# Mutating an antibody Fv against an ASCH domain protein

The starting design is an antibody Fv set against an ASCH domain-containing protein from Nitrososphaerota. Structures and outcomes here are computed, not measured, with each effect coming from a comparison of predicted interfaces.

Target: MLKCLSLRQPYAELVVDGRKIIETRRWNTNFRGKFLIHASKAIDKQSATLLNIDCSKLTKGAVMGLAFLYDVKKYTSKEDFLADKDKHFSINFSAPKYGFLLKGAKKLNKPIPMLGQLGFFDVYHPTFIYC

Starting design: VH: EVQLVQSGPELKKPGASVKVSCKASGYTIADYGTNWVRQAPGQGLEWMGWIDIQIDELTYADDFKGRFVFSLDTSVSTAYLQISSLKAEDTAVYYCERIYGIPNWGQGTLVTVSS VL: DIQVTQSPSSLSASVGDRVTITCITSTDIKKQLNWYQQKPGKVPKLLISGASKLQPGVPSRFSGSGSGTDFTLTISSLQPEDVATYYCLQGFSSPLTFGQGTKVEIK

Here is the predicted structure of the unmutated complex.
Amino acid sequence: MLKCLSLRQPYAELVVDGRKIIETRRWNTNFRGKFLIHASKAIDKQSATLLNIDCSKLTKGAVMGLAFLYDVKKYTSKEDFLADKDKHFSINFSAPKYGFLLKGAKKLNKPIPMLGQLGFFDVYHPTFIYC
Amino acid sequence: EVQLVQSGPELKKPGASVKVSCKASGYTIADYGTNWVRQAPGQGLEWMGWIDIQIDELTYADDFKGRFVFSLDTSVSTAYLQISSLKAEDTAVYYCERIYGIPNWGQGTLVTVSS
Amino acid sequence: DIQVTQSPSSLSASVGDRVTITCITSTDIKKQLNWYQQKPGKVPKLLISGASKLQPGVPSRFSGSGSGTDFTLTISSLQPEDVATYYCLQGFSSPLTFGQGTKVEIK
Repeated sequence: MLKCLSLRQPYAELVVDGRKIIETRRWNTNFRGKFLIHASKAIDKQSATLLNIDCSKLTKGAVMGLAFLYDVKKYTSKEDFLADKDKHFSINFSAPKYGFLLKGAKKLNKPIPMLGQLGFFDVYHPTFIYC
Repeated sequence: EVQLVQSGPELKKPGASVKVSCKASGYTIADYGTNWVRQAPGQGLEWMGWIDIQIDELTYADDFKGRFVFSLDTSVSTAYLQISSLKAEDTAVYYCERIYGIPNWGQGTLVTVSS
Repeated sequence: DIQVTQSPSSLSASVGDRVTITCITSTDIKKQLNWYQQKPGKVPKLLISGASKLQPGVPSRFSGSGSGTDFTLTISSLQPEDVATYYCLQGFSSPLTFGQGTKVEIK
């Protein structure tokens, strides 16, 4: 059984490439360990444009990689948040309060089609998720 | 075109080992998950576990922890089930199954353990 | 472990009869239930995934329904080629668990 987290593109691609090493959320978690990176069907078009990333080539609606969550950082100020901009790739400051610190990123050769869910969700057996 | 061909029947004595092969064609075995399922003679289906090296997944059901080992050899497009210290209760047909996409089953491998 | 209780264990029916097979799970599994058919001497075949999704090439007389804990496989008009043992499989939680099977025979 693996935990899975859904991200919009291009952020899912940045994580599995090892470029985005902080995932930002407005919620905290006690979870630590290996988890699947799911690329949602939704694209953050503004972020893609500002980051000069062509999302037409990117995986959508599928598990595309793995990462390891080793710690959670709470951002208490805009200055602390922006100091990590090169790690989380957030283009616009909004009140995200937590950074999920990631390592061990790995991109799959064959994405596993799957619907996303909110938060960390469980993936037990792929046959039920795809078919 | 997708095909899983398993090794032939095995007749073994208690305490021996066996290695069942499951050769895949029509797809890249490393990009898919592989289930293992057991069926003792005249009995129902029993899920043994699965392997997917793409996501670093290797799971055994509780009854299959220890003596049962799943592995892949991507160079020959083959999944393996190895059973050590064979017992009479291991007598069964063993199936491999590709996961993701259209399901495909191997033809099964009968392992008979008798003295 | 999630227990799966399949009933009946066997049944005998005439060609053309409606046949109903039931699986009940010990906990809510959403729609994470598959149905398999195993004809005598053959490998298992997936009929229905996700409680109700009919697989390609499976005759339309087969249908599945249910969610949560109660699931049903229905054969609307039993045919001679449907003689088989039917299994459900829950995929919500590891370990995956099969029902004990339902042997279907023709009178």

Residues marked HC (heavy chain) or LC (light chain) are the antibody's, numbered sequentially along each chain; unmarked residues are the target's.

CDR-H2 lies against Lys34, Leu36 and the Lys106 to Lys110 loop, with HC Asp56 salt-bridged to Lys106. CDR-H3 and the light chain meet the stretch from Tyr124 to Cys131, which includes a short helix. There HC Asn35 hydrogen-bonds to His125, while LC Gln32, LC Asn34 and LC Leu89 surround Phe128.

Each step is compared with the template, the best design so far.

## Step 1: HC Gly101Lys

What does a long, charged side chain do at this CDR-H3 glycine?

Result: The mutation is predicted to be helpful and enters the template. The glycine only grazes Tyr130 and Cys131, whereas the lysine rests against Tyr130, perhaps suiting the ring with its hydrocarbon stem. Other contacts shift too, including the HC Asn35 hydrogen bond, which moves from His125 to Thr127.

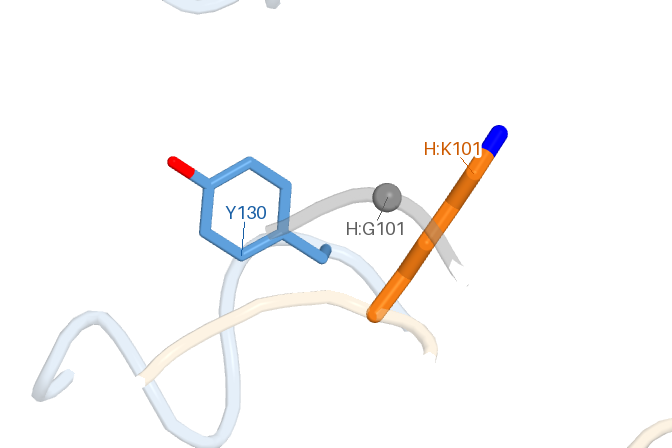
HC Gly101Lys beside Tyr130, with the old side chain gray, the new one orange and target residues blue. Dashes in these pictures mark polar contacts in a single prediction; the text follows the consensus of the predictions, so the two can differ.

## Step 2: LC Gln32Val

How does a small hydrophobic residue compare with glutamine in CDR-L1?

Result: Valine is predicted to be helpful, and it is kept. In the template the glutamine contacts Tyr124, while valine touches both Tyr124 and Phe128. A nonpolar side chain probably suits these aromatic rings better than an amide.

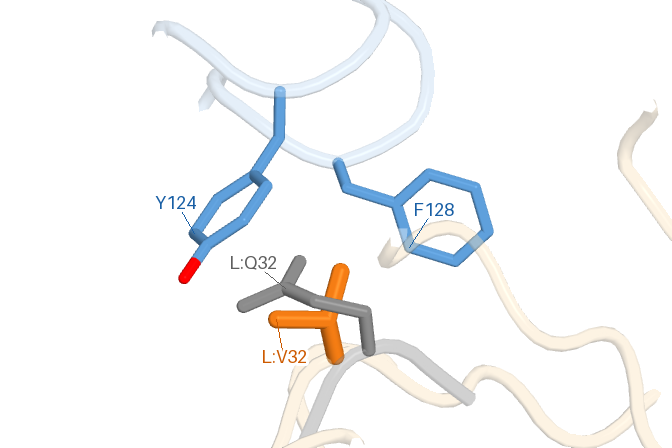
LC Gln32Val with Tyr124 and Phe128.

## Step 3: HC Ile55Leu + HC Ile99Thr + HC Ile102Pro

What follows from replacing three isoleucines in CDR-H2 and CDR-H3?

Result: The set is predicted to be helpful and becomes the template. HC Leu55 keeps the backbone hydrogen bond to Lys34 and the Leu108 contact, trading Leu36 and Leu66 for Ile112. HC Thr99 retains Pro126 but loses Thr127, and HC 102 has no steady contact before or after. HC Lys101 leaves Tyr130. These contacts do not clearly explain the gain, and no single mutation can be credited.

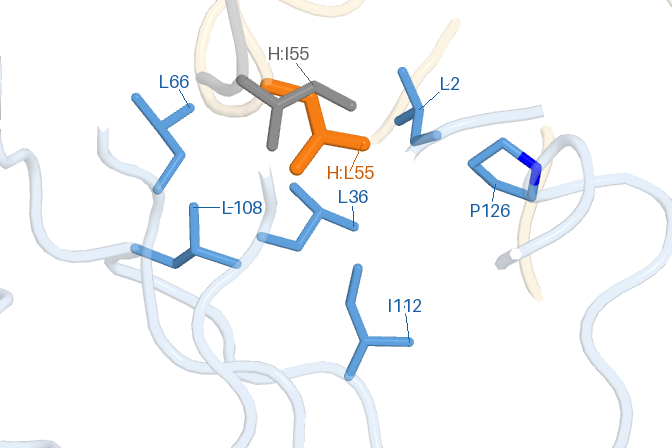
HC Ile55Leu with Leu2, Leu36, Leu66, Leu108, Ile112 and Pro126.

## Step 4: HC Leu55Ile + LC Ser49Ala + LC Gly91Glu

What if isoleucine returns alongside a framework alanine and a CDR-L3 glutamate?

Result: This combination is predicted to be very harmful and is discarded. The complex cannot be modelled reliably, so new contacts are unknown. Earlier templates accommodate HC Ile55, and LC Ser49 only skims Tyr130. One suspect is the glutamate, which adds bulk and charge where a glycine sits near Tyr124, His125 and Phe128.

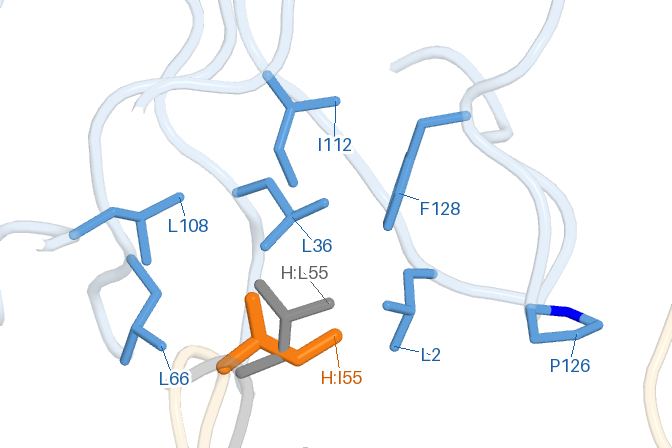
HC Leu55Ile with Leu2, Leu36, Leu66, Leu108, Ile112, Pro126 and Phe128.

## Step 5: HC Tyr32Phe + HC Pro103Leu

How does the design respond to losing a CDR-H1 hydroxyl and a CDR-H3 proline?

Result: Together the mutations are predicted to be helpful, and both carry forward. Phenylalanine lies against Lys110 as tyrosine does. Leucine reaches Thr127 where proline has no steady contact, and HC Asn35 and HC Thr99 regain His125. A closer fit around the helix may be responsible, though neither mutation is tested alone.

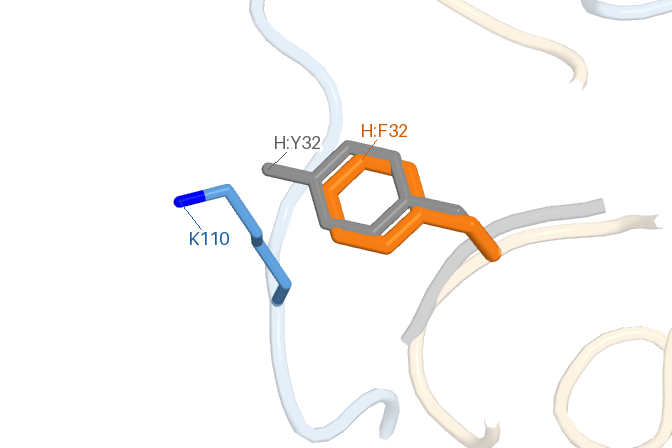
HC Tyr32Phe beside Lys110.

## Step 6: HC Asn35Thr + HC Gln54Ile

What happens when two amides give way to branched side chains?

Result: The pair is predicted to be severely harmful, leaving no trustworthy placement, and the template stands. HC Asn35 hydrogen-bonds to His125 and Thr127, while HC Gln54 touches Leu108 and bonds to the Asn109 backbone. Threonine may be too short, and isoleucine has no side-chain hydrogen bond to offer.

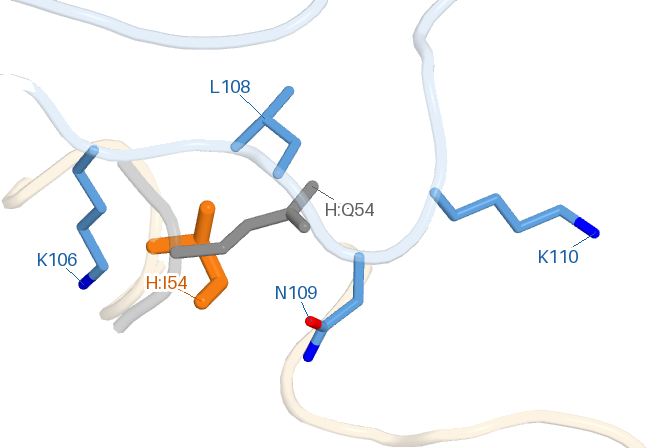
HC Gln54Ile with Lys106, Leu108, Asn109 and Lys110.

## Step 7: HC Ile53Trp

What does a large ring do at this CDR-H2 position?

Result: Tryptophan is predicted to be harmless but brings no gain, so it is not adopted. It keeps the backbone hydrogen bond to Lys106 and also leans on that lysine. HC Gln54 loses its own backbone bond there, possibly cancelling the benefit.

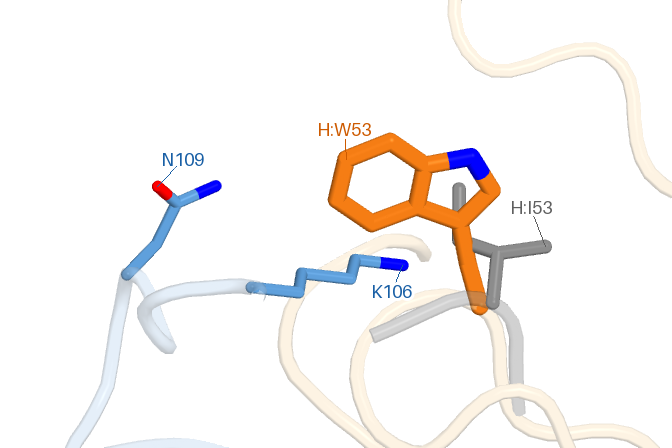
HC Ile53Trp with Lys106 and Asn109.

## Step 8: HC Asp31Tyr + LC Leu33Ser + LC Phe92Trp

How do two larger side chains and a smaller one fare together?

Result: They are predicted to be very harmful and are dropped. HC Tyr31 touches Asn109 and Lys110 but lacks the aspartate's hydrogen bond to Asn109. LC Trp92 keeps Met1 and loses Tyr124. LC 33 hardly meets Phe128 in either form, though serine might weaken the loop's internal packing.

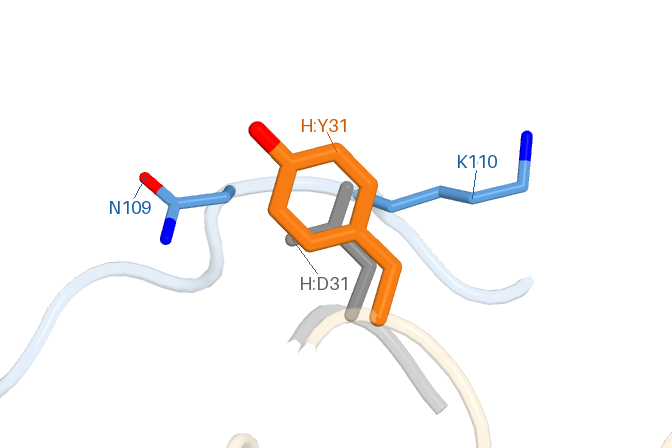
HC Asp31Tyr with Asn109 and Lys110.

## Step 9: HC Gln54Arg + LC Val32Gln + LC Leu89Phe

What comes of a new positive charge, a restored glutamine and an added ring?

Result: The effect is predicted to be strongly harmful, with no dependable model of the complex, and nothing is kept. Arginine would bring positive charge near Lys106 and Lys110, and phenylalanine could crowd Phe128, which LC Leu89 already touches. The glutamine undoes step 2, although earlier templates hold their position with it.

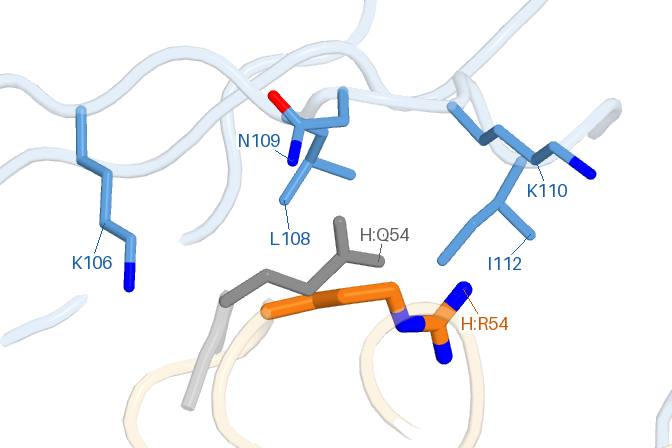
HC Gln54Arg with Lys106, Leu108, Asn109, Lys110 and Ile112.

## Step 10: HC Asp31Pro + HC Phe32Ile + LC Lys30His

What does altering the first CDR of both chains do?

Result: Predicted to be harmful, these mutations stay out of the template. Proline gives up the aspartate's hold on Asn109 and Lys110, while isoleucine still touches Lys110. LC His30 hydrogen-bonds to Tyr124, which the lysine only brushes, but HC Tyr100 loses its backbone bond with Pro126. The losses seem to outweigh the gain.

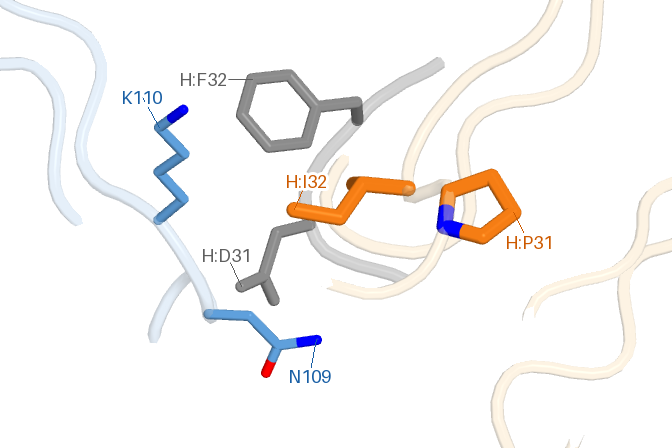
HC Asp31Pro + HC Phe32Ile with Asn109 and Lys110, the old binder laid onto the new pose.

## Step 11: HC Tyr100His + HC Lys101Gly + HC Leu103Phe

How does a reshaped CDR-H3 perform?

Result: The new loop is predicted to be harmful and is set aside. Histidine touches Pro126 and Tyr130 but loses the tyrosine's contacts with Ile112 and Ile129 and its backbone bond with Pro126, a plausible cost. Phenylalanine keeps Thr127 and adds Tyr130. Glycine undoes step 1, although the lysine now has no steady contact.

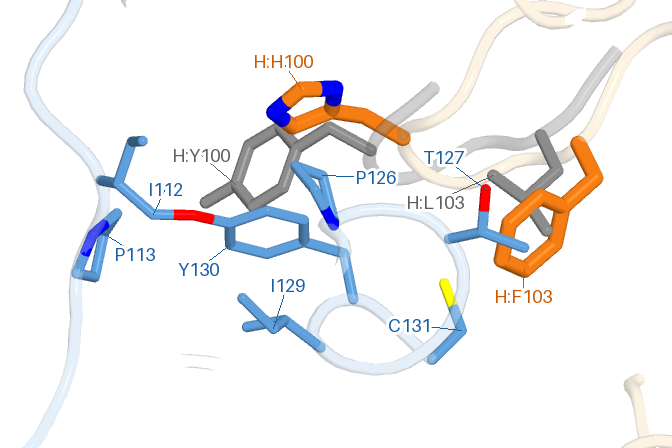
HC Tyr100His + HC Leu103Phe with Ile112, Pro113, Pro126, Thr127, Ile129, Tyr130 and Cys131.

## Step 12: HC Asp31Asn + HC Asn35Asp + HC Leu55Asn

What if an acid and an amide swap places while a leucine turns polar?

Result: The trio is predicted to be highly harmful, yields no credible binding arrangement and is rejected. It removes a negative charge beside Lys110, puts one where HC Asn35 bonds to His125 and Thr127, and offers Leu108 a polar neighbor. Any of these could contribute.

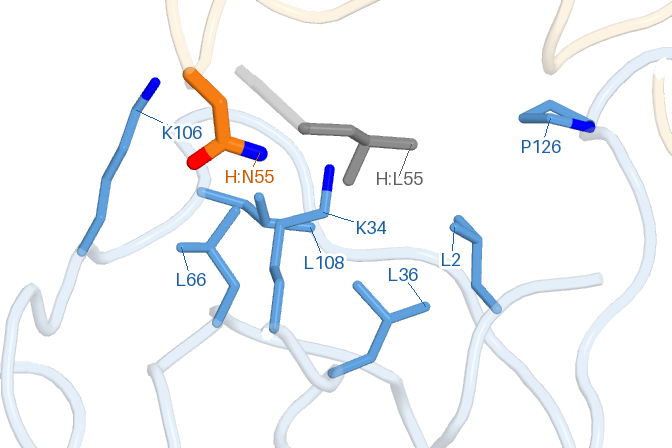
HC Leu55Asn with Leu2, Lys34, Leu36, Leu66, Lys106, Leu108 and Pro126, the variant laid onto the earlier design's pose.

## Step 13: LC Val32Ile

Does one more carbon matter here?

Result: Isoleucine is predicted to be harmless, with no advantage, so valine stays. Both touch Tyr124 and Phe128, suggesting that either branched hydrophobic residue serves.

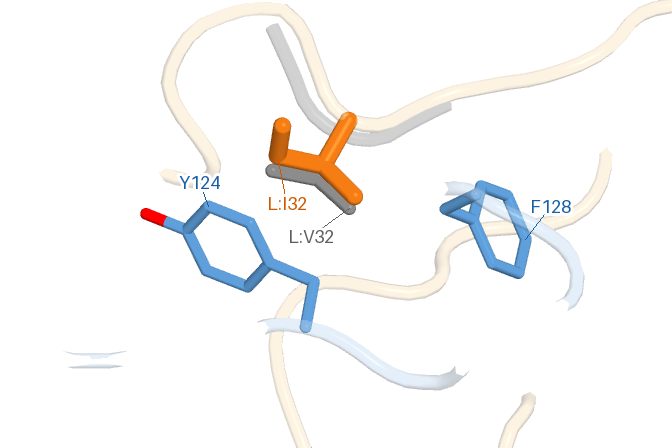
LC Val32Ile with Tyr124 and Phe128.

## Step 14: HC Phe32Pro

What does proline do in place of this CDR-H1 ring?

Result: It is predicted to be harmful, and phenylalanine remains. Proline loses the Lys110 contact that tyrosine, phenylalanine and isoleucine all make. Neighboring HC Asp31 also releases Asn109 and Lys110, hinting that the loop is distorted.

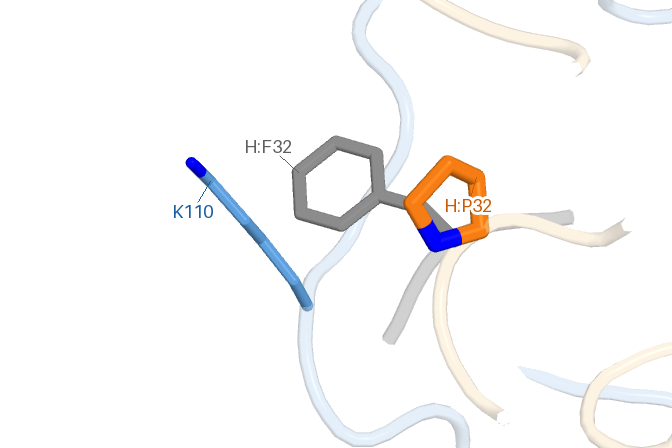
HC Phe32Pro beside Lys110.

## Step 15: LC Gln90Leu

How does leucine compare with glutamine in CDR-L3?

Result: The swap is predicted to be harmful and is not kept. Neither residue does more than graze Phe128, so the effect is probably indirect, through loop shape. HC Asn35 loses its bond to His125 and LC Phe92 leaves Met1, while new backbone bonds to His125 and Thr127 apparently fail to compensate.

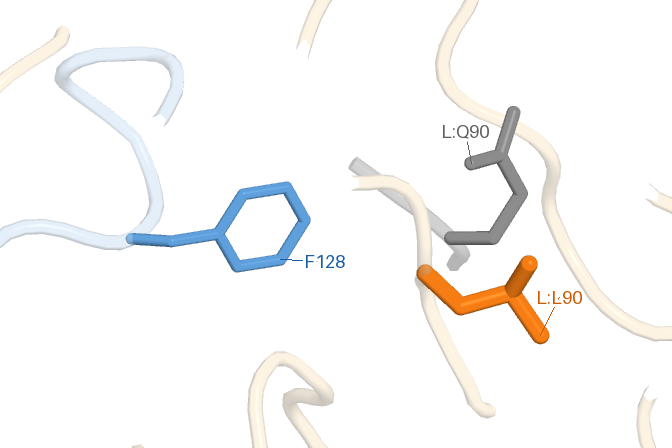
LC Gln90Leu near Phe128.

## Step 16: LC Leu89Met

What does a more flexible hydrophobic side chain do here?

Result: Methionine is predicted to be harmless but no better, leaving the template unchanged. It rests against Phe128 as leucine does, consistent with their similar size and polarity.

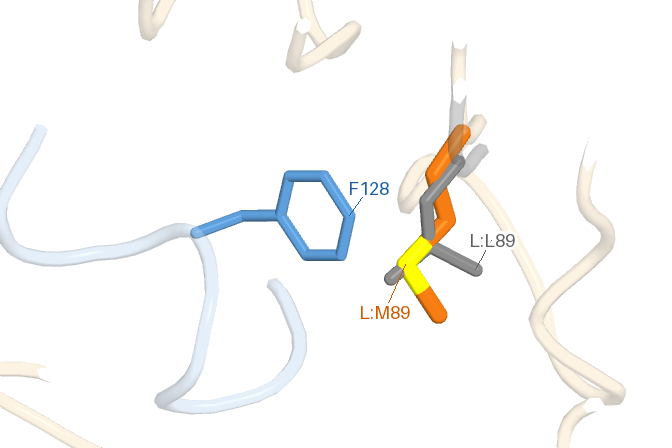
LC Leu89Met beside Phe128.

## The final design

The best design comes from step 5 and is predicted to be far better than the start, with a confidently modelled interface. It carries HC Tyr32Phe + HC Ile55Leu + HC Ile99Thr + HC Gly101Lys + HC Ile102Pro + HC Pro103Leu + LC Gln32Val.

Final design: VH: EVQLVQSGPELKKPGASVKVSCKASGYTIADFGTNWVRQAPGQGLEWMGWIDIQLDELTYADDFKGRFVFSLDTSVSTAYLQISSLKAEDTAVYYCERTYKPLNWGQGTLVTVSS VL: DIQVTQSPSSLSASVGDRVTITCITSTDIKKVLNWYQQKPGKVPKLLISGASKLQPGVPSRFSGSGSGTDFTLTISSLQPEDVATYYCLQGFSSPLTFGQGTKVEIK

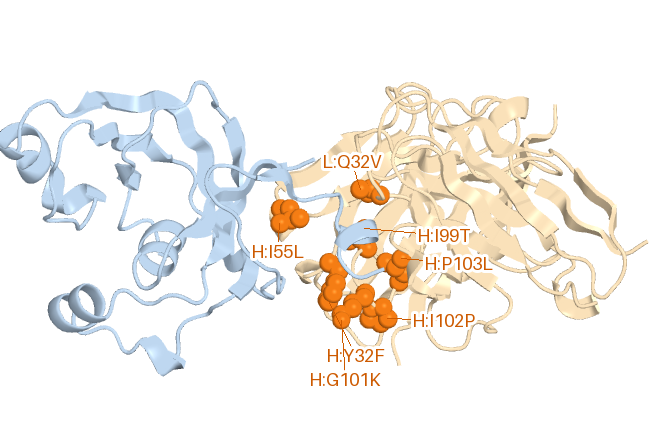
The whole final complex, with the target pale blue, the binder pale orange and side chains that differ from the start as orange spheres.

## What this target wants

Around Tyr124 to Ile129, the predictions favor hydrophobic cover with well-placed hydrogen bonds. That means valine or isoleucine at LC 32, leucine or methionine at LC 89, HC Asn35 bonding to His125 and Thr127, and HC Tyr100 against Ile112 and Ile129. Lysine is favored over glycine at HC 101, though its contact does not persist.

On the lysine-rich side, the favored design uses acids: HC Asp31 by Lys110, HC Asp56 with Lys106 and HC Glu57 with Lys34. HC Phe32 lies against Lys110, HC Gln54 bonds to the Asn109 backbone, and hydrophobic HC Leu55 covers Leu108.

The predictions argue against proline at HC 32 and leucine at LC 90. They also disfavor replacing HC Asp31, HC Asn35, HC Gln54 or HC Tyr100, or placing glutamate at LC 91, although those warnings rest on combined mutations.